Q: The target is a YqgF/RNase H-like domain-containing protein from Rhododendron.

Target sequence: MKYVKPFNLFQDLMKTKPLERGRLLGLDVGDKYVGLAVSDANNKIASPLSVLLRKKTNIDLMAGDFQNLVSELSLKGFIIGYPFDRSRSSPDAVQVKLLIDDLCKTGRLEGVRYTFWDECFTSKNVELLLKPLNLHPVLAKTMIDKFAAVGILQGYLDYVNRTLVLKSAG

Starting minibinder: MSERRRELERRAREAVERIARRYFPHSVEPFRIMFRREGRNGLFGLVTMMVQLKKAPGISEEEKEEAMRELEELKRELEEAIEEE

Co-folded model of the target and the binder:
């Protein structure tokens, strides 16, 4: 996998013909789990996809799961939540980098571009999205956790689509 | 899982897919893959579609309310069925 700056990843994607453009995957990286979201074919709307168990003793199985998703959904890029906290000592930031390094070492995700997106407002944004739905209290916590990756990916999509419109001289 | 819950899970999936085809045709494949991977979690699908409908810019308020009413009813029934277990 190769790092690309947030807007550059989207610009490169938009250079491809619409029918061949592909989709983006949002990642919420935790200690035990990776939450997943995926964009629609127009790369405007994020939807929740699944949650993967991290397999620290067998990263090849996890890389295989990602390869299957890339094939099934024609994924072109990963939008990975990162805690851009000024303190920088976050264990969560370490877990994100460890996962990326491990996946890169497998060599199984060549051709996939990735970038980081700030997860600073993700939980609040997810709560605001779900509040009007009046979820049963027992189920609300689980639903918030499942939507964390949606919050990351949707925030990215909103930013790059708005930025692209403002710069659309070509 | 009860027979009532299995029926509600099926109805939830069918409603989400129908609404996606009508208003979000570019998201139909993601929804199908989500249902396959999440073990046909109908409540998750319902909540997802309700969020998408509230955010959608090209749907009239009357259309949103009609679709939301169907999804809210299914959500309520499914929540009740889950609690009974």
């Amino acid at each position: 996998m190769k790092y690309v700056k947030p807007f550059n990843l989207f610009q490169d994607l938009m250079k491809t013909k619409p029918l061949e453009r592909g989709r983006l995957l949002g990642l919420d990286v935790g200690d035990k789990y990776v939450g997943l979201a995926v964009s629609d074919a127009n790369n405007k709307i994020a939807s929740p996809l699944s949650v993967l168990l991290r397999k620290k003793t067998n990263i090849d199985l996890m890389a295989g799961d990602f390869q299957n998703l890339v094939s099934e959904l024609s994924l072109k890029g990963f939008i990975i939540g990162y805690p851009f906290d000024r303190s920088r000592s976050s264990p969560d930031a370490v877990q994100v980098k460890l996962l990326i390094d491990d996946l890169c070492k497998t060599g199984r995700l060549e051709g996939v571009r990735y970038t980081f997106w700030d997860e600073c407002f993700t939980s609040k944004n997810v709560e605001l999205l779900l509040k009007p739905l009046n979820l049963h209290p027992v189920l609300a916590k689980t639903m918030i956790d499942k939507f964390a990756a949606v919050g990351i990916l949707q925030g990215y999509l909103d930013y790059v689509n708005r930025t692209l419109v403002l710069k659309s001289a070509g | 899982m009860s027979e009532r819950r299995r029926e509600l899970e099926r109805r939830a999936r069918e409603a989400v897919e129908r609404i996606a085809r009508r208003y979000f045709p570019h998201s139909v494949e993601p929804f199908r893959i989500m249902f396959r991977r999440e073990g046909r979690n109908g409540l998750f699908g319902l909540v997802t579609m309700m969020v998408q409908l509230k955010k959608a810019p090209g749907i009239s308020e009357e259309e949103k309310e009609e679709a939301m009413r169907e999804l809210e009813e299914l959500k309520r029934e499914l929540e009740e069925a889950i609690e009974e277990e």

A: All structures and binding effects here are model predictions, untested by experiment.

Q: The binder's E79, in helix 4, rests against target H136 and L139 and hydrogen-bonds to the H136 backbone. What does E79G do?

A: Predicted affinity falls sharply, and the variant cannot be placed reliably on the target. Glycine has no side chain to make those contacts and may also loosen the helix.

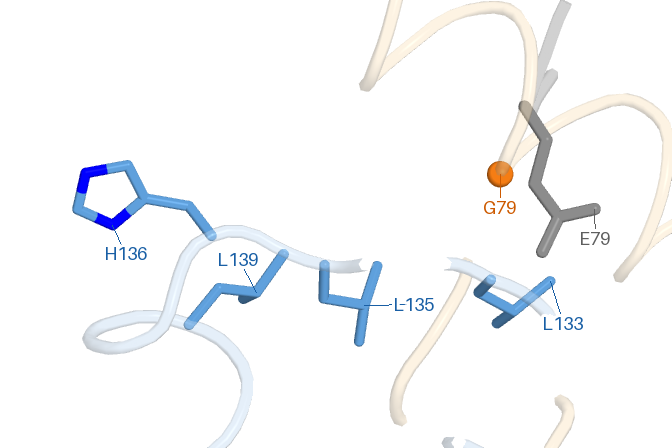
Binder substitution E79G near target L133, L135, H136 and L139, with the old side chain gray, the new one orange and target residues blue. Throughout, dashed lines are the polar contacts of just the one model drawn; the description keeps to bonds found in a majority of the models.

Q: The binder's loop residue E38 touches target S50, hydrogen-bonds to the V51 backbone and forms a salt bridge with K146. What about E38K?

A: Predicted affinity is essentially unchanged, so the starting design remains the template for further substitutions. K38 makes no lasting contact, and the binder shifts, gaining a hydrogen bond from its S27 to target S47 while losing contacts with target R23. The salt bridge seems dispensable.

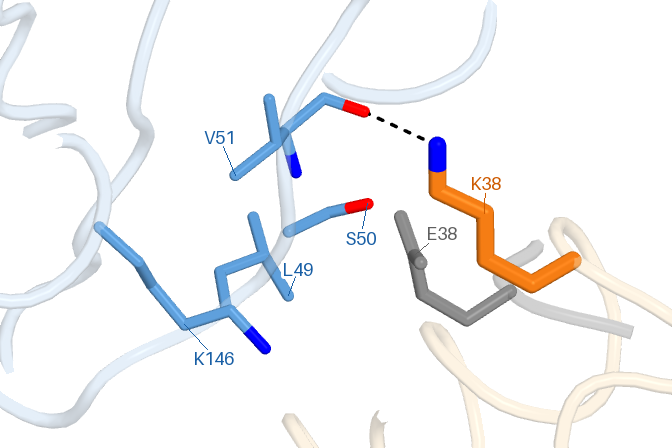
E38K beside target L49, S50, V51 and K146.

Q: In binder helix 2, R36 forms a salt bridge with target E72. How does R36H fare?

A: The modelled interaction gets much weaker, leaving the binding mode uncertain. Histidine is shorter and mostly uncharged, so it probably cannot sustain the pairing.

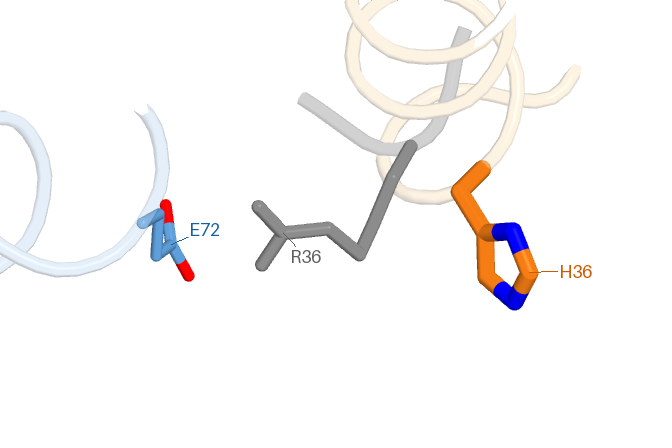
R36H laid onto the template's pose, with target E72.

Q: Its neighbor R37 lies against target S50 and L69. What happens with R37S?

A: This variant badly underperforms in silico and has no dependable placement. Serine is likely too short to cover the surface that arginine spans.

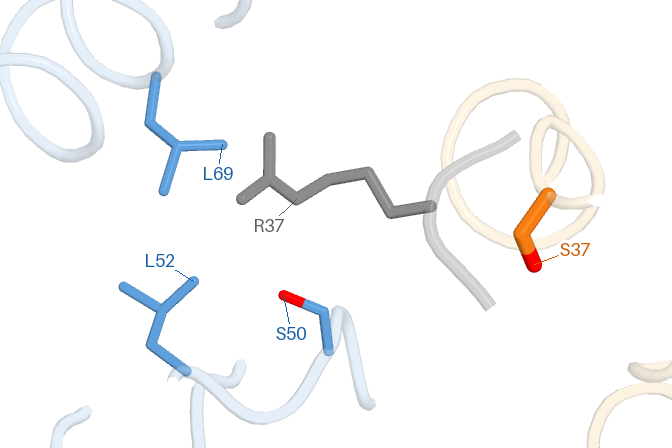
R37S overlaid on the template's pose, near target S50, L52 and L69.

Q: E38V replaces the binder glutamate that contacts target S50, V51 and K146. What follows?

A: It is predicted to impair binding severely, and no convincing complex emerges. Since lysine is tolerated, lost negative charge is an unlikely explanation. Valine's branched, nonpolar side chain may suit this loop poorly.

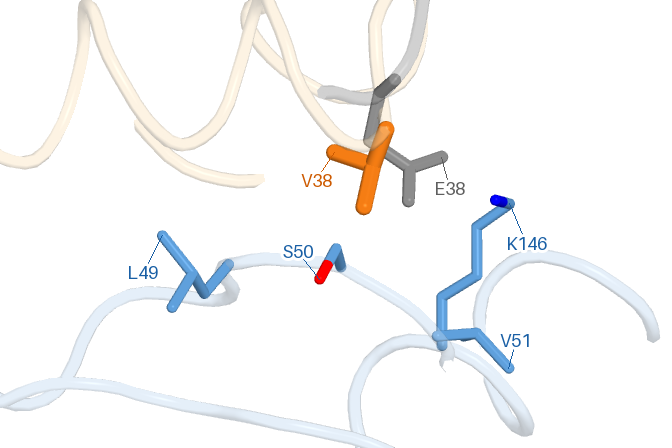
E38V laid onto the template's pose, beside target L49, S50, V51 and K146.

Q: What about E38W, at that same position, with H26Q? Binder H26, in helix 2, touches target A41 and makes backbone hydrogen bonds with it and R23.

A: Predicted affinity decreases, and the docking is uncertain. Tryptophan may be too bulky, or glutamine a poor stand-in for the histidine ring, but their effects cannot be separated.

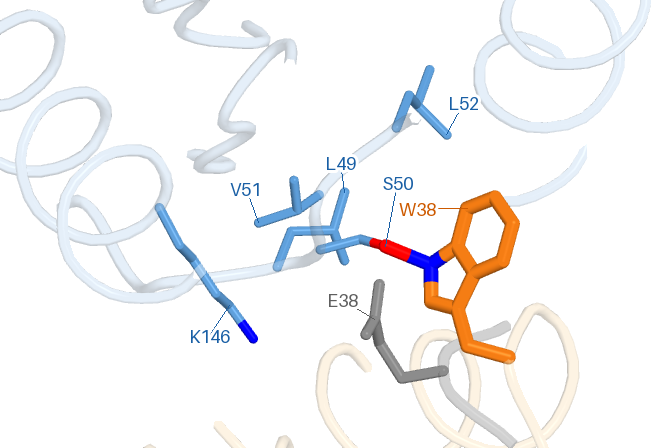
E38W near target L49, S50, V51, L52 and K146.

Q: Binder F44, in helix 3, contacts target P48, M143, K146 and F147, while E66, in helix 4, has no regular partner on the target. How do F44E and E66R do together?

A: The modelled interaction gets much stronger, and this variant becomes the template. E44 forms a salt bridge with target K146 and lies against L139 and M143; R66 stays out of contact. Binder F31, V47 and T48 gain contacts with target S47, L135 and F147, respectively, while binder R37 and E38 leave target S50. The new charge pair is a plausible cause, though neither substitution is tested alone.

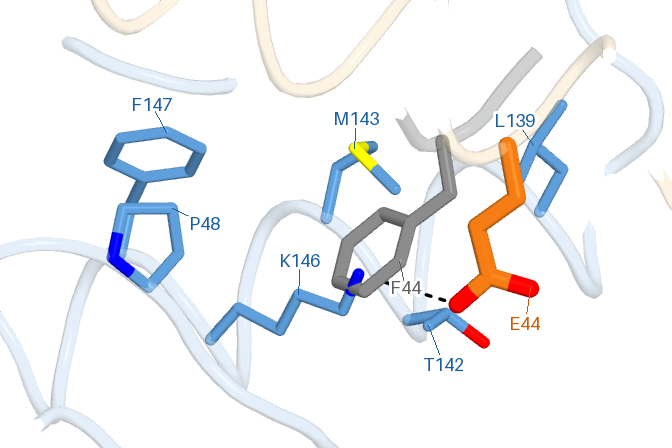
F44E among target P48, L139, T142, M143, K146 and F147.

Q: R40 sits in a binder loop, with no persistent target contact. What does R40D do?

A: Predicted affinity rises, and D40 joins the template. It makes no lasting contact either, but binder R37 now hydrogen-bonds to target S50 and forms a salt bridge with D65, while binder I33 loses target E72. The effect is presumably indirect, perhaps through loop shape or local charge.

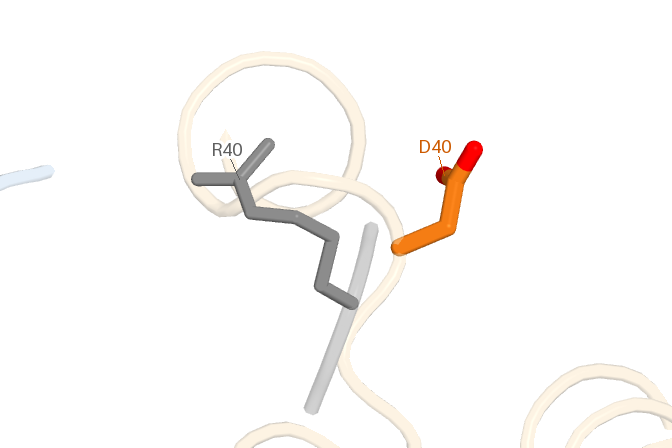
R40D with the old binder laid onto the new pose, and no target residue close enough to draw.

Q: In binder helix 2, M34 nestles against target P48 and L49 in the starting design and still does. What about M34W?

A: Predicted affinity falls steeply. W34 keeps only target L49, and binder R37 loses target S50, although binder E38 gains a hydrogen bond there. The large, rigid ring probably fits poorly where flexible methionine can adapt.

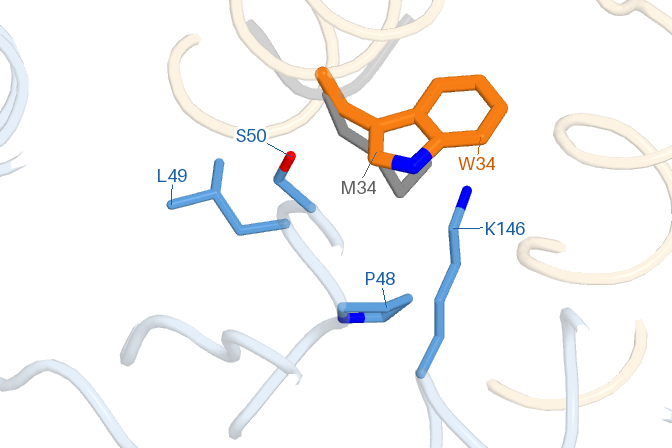
M34W beside target P48, L49, S50 and K146.

Q: Binder F31, in helix 2, touches target S47, and L43, in helix 3, touches target L139. How does F31Y with L43N fare?

A: The pair underperforms the template in silico. Y31 still meets target S47, but N43 only grazes L139, and binder Q52 loses target S47. Reduced hydrophobic contact could explain this, though tyrosine may contribute.

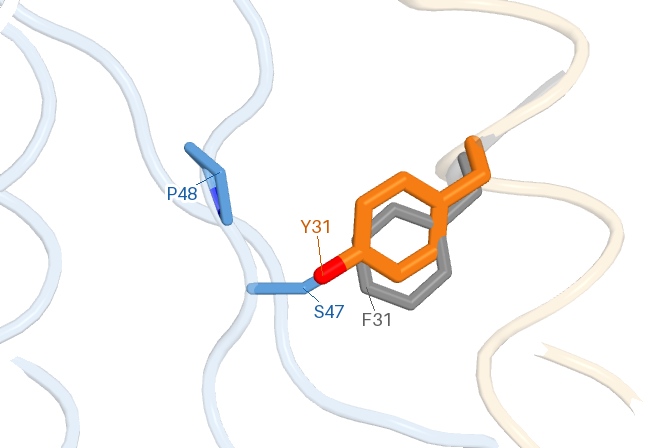
F31Y next to target S47 and P48.

Q: Binder H26 now touches target D40 and N42, keeping its backbone bonds to R23 and A41. Binder E29, also in helix 2, just brushes target R23. What do H26N and E29D do?

A: Together they are predicted to impair binding greatly, with no trustworthy bound arrangement. Both side chains shrink and may fall short of the target, and both new residues favor helices less. Either could be responsible.

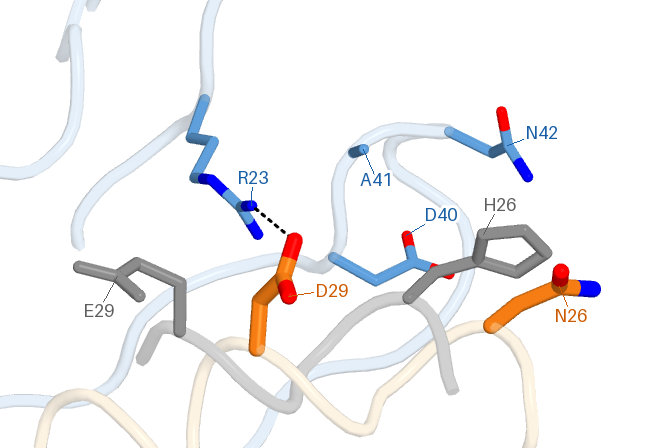
H26N and E29D near target R23, D40, A41 and N42.

Q: In binder helix 3, V47 sits against target L135 and M143. What happens with V47K?

A: The modelled interaction becomes far weaker, and the binder's position is unresolved. Burying a charge in this hydrophobic patch is likely costly.

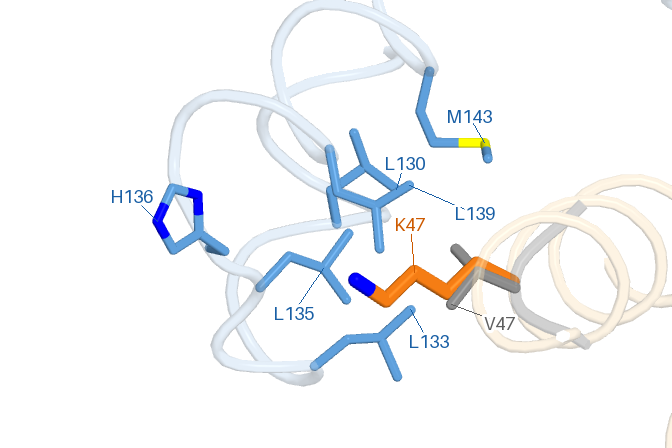
V47K laid onto the template's pose, amid target L130, L133, L135, H136, L139 and M143.

Q: And H26D with V51D? Binder H26 contacts target R23 and D40 through N42, while binder V51, in helix 3, touches target F147.

A: Predicted affinity decreases dramatically, with no reliable complex. One aspartate might repel target D40, and the other would put a charge against an aromatic ring. Their shares of the loss are unknown.

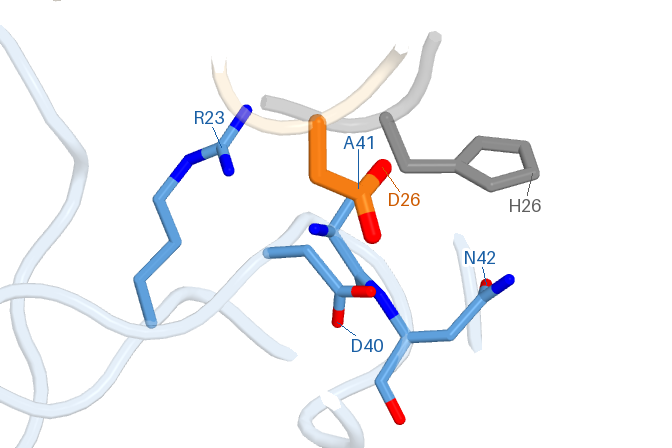
H26D overlaid on the template's pose, near target R23, D40, A41 and N42.

Q: Binder G42, in helix 3, has no consistent target contact, and K75, in helix 4, hydrogen-bonds to the backbone of target L133. What about G42V with K75R?

A: In silico, the variant underperforms by a wide margin. R75 keeps the hydrogen bond and V42 stays out of contact, but binder R37 loses target S50 and D65, while binder I33 regains target E72. Valine might distort the start of its helix, though the contacts do not settle the cause.

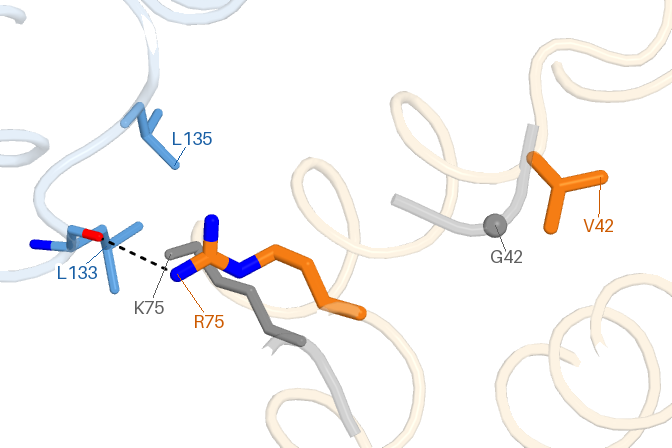
K75R and G42V, with target L133 and L135.

Q: In binder helix 3, Q52 touches target S47 and F147 and hydrogen-bonds to the A46 backbone. What does Q52M do?

A: It is predicted to improve binding and is carried forward. M52 gives up the hydrogen bond and settles against target P48 and F147, nonpolar rings that likely suit methionine better. Binder H26 loses its backbone bonds, but binder S27 gains a hydrogen bond to target S47, and binder E29 a salt bridge with target R23.

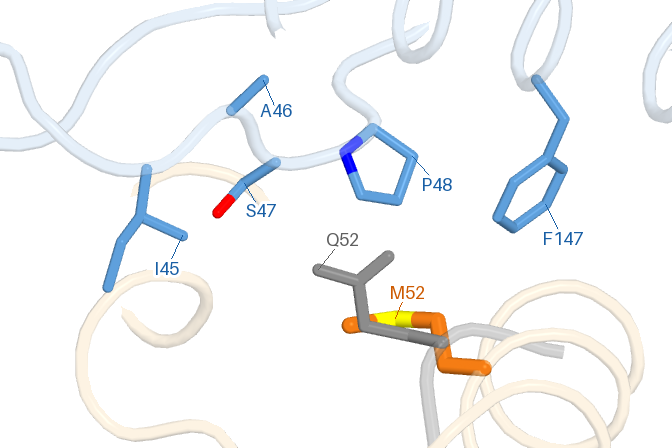
Q52M beside target I45, A46, S47, P48 and F147.

Q: Which design is best overall?

A: The one carrying R40D, F44E, Q52M and E66R. Its interface is confidently modelled, and its predicted affinity is far above the starting design's.

Final sequence: MSERRRELERRAREAVERIARRYFPHSVEPFRIMFRREGDNGLEGLVTMMVMLKKAPGISEEEKERAMRELEELKRELEEAIEEE

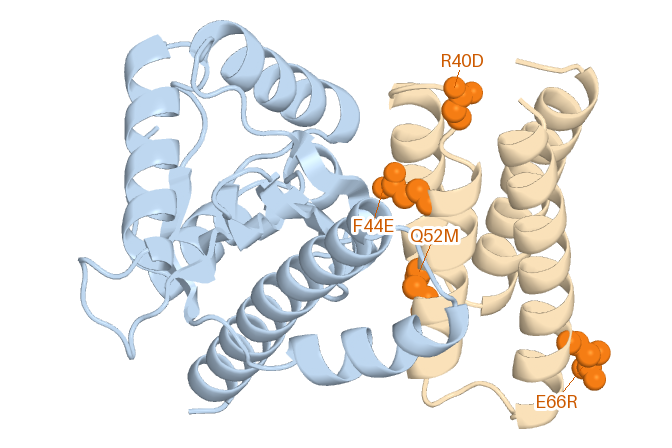
The final complex, with the target pale blue, the binder pale orange and the substituted side chains as orange spheres.

Q: What does this target want from a binder?

A: The predictions favor nonpolar side chains on helix 3, with V47 against target L135 and M143, and V51 and M52 against target F147. Beside them, the binder's acidic E44 pairs with target K146, a substitution assessed only alongside E66R. On helix 2, binder I33 covers target L49 and L73, while polar H26, S27 and E29 meet target D40, S47 and R23.

They also favor keeping the binder's long arginines at 36 and 37, flexible M34 and E79, with aspartate at loop position 40. They disfavor charge in the hydrophobic patch, a bulky ring at 34 and valine at 38. Replacing H26 also looks risky, though it is only ever changed together with another residue.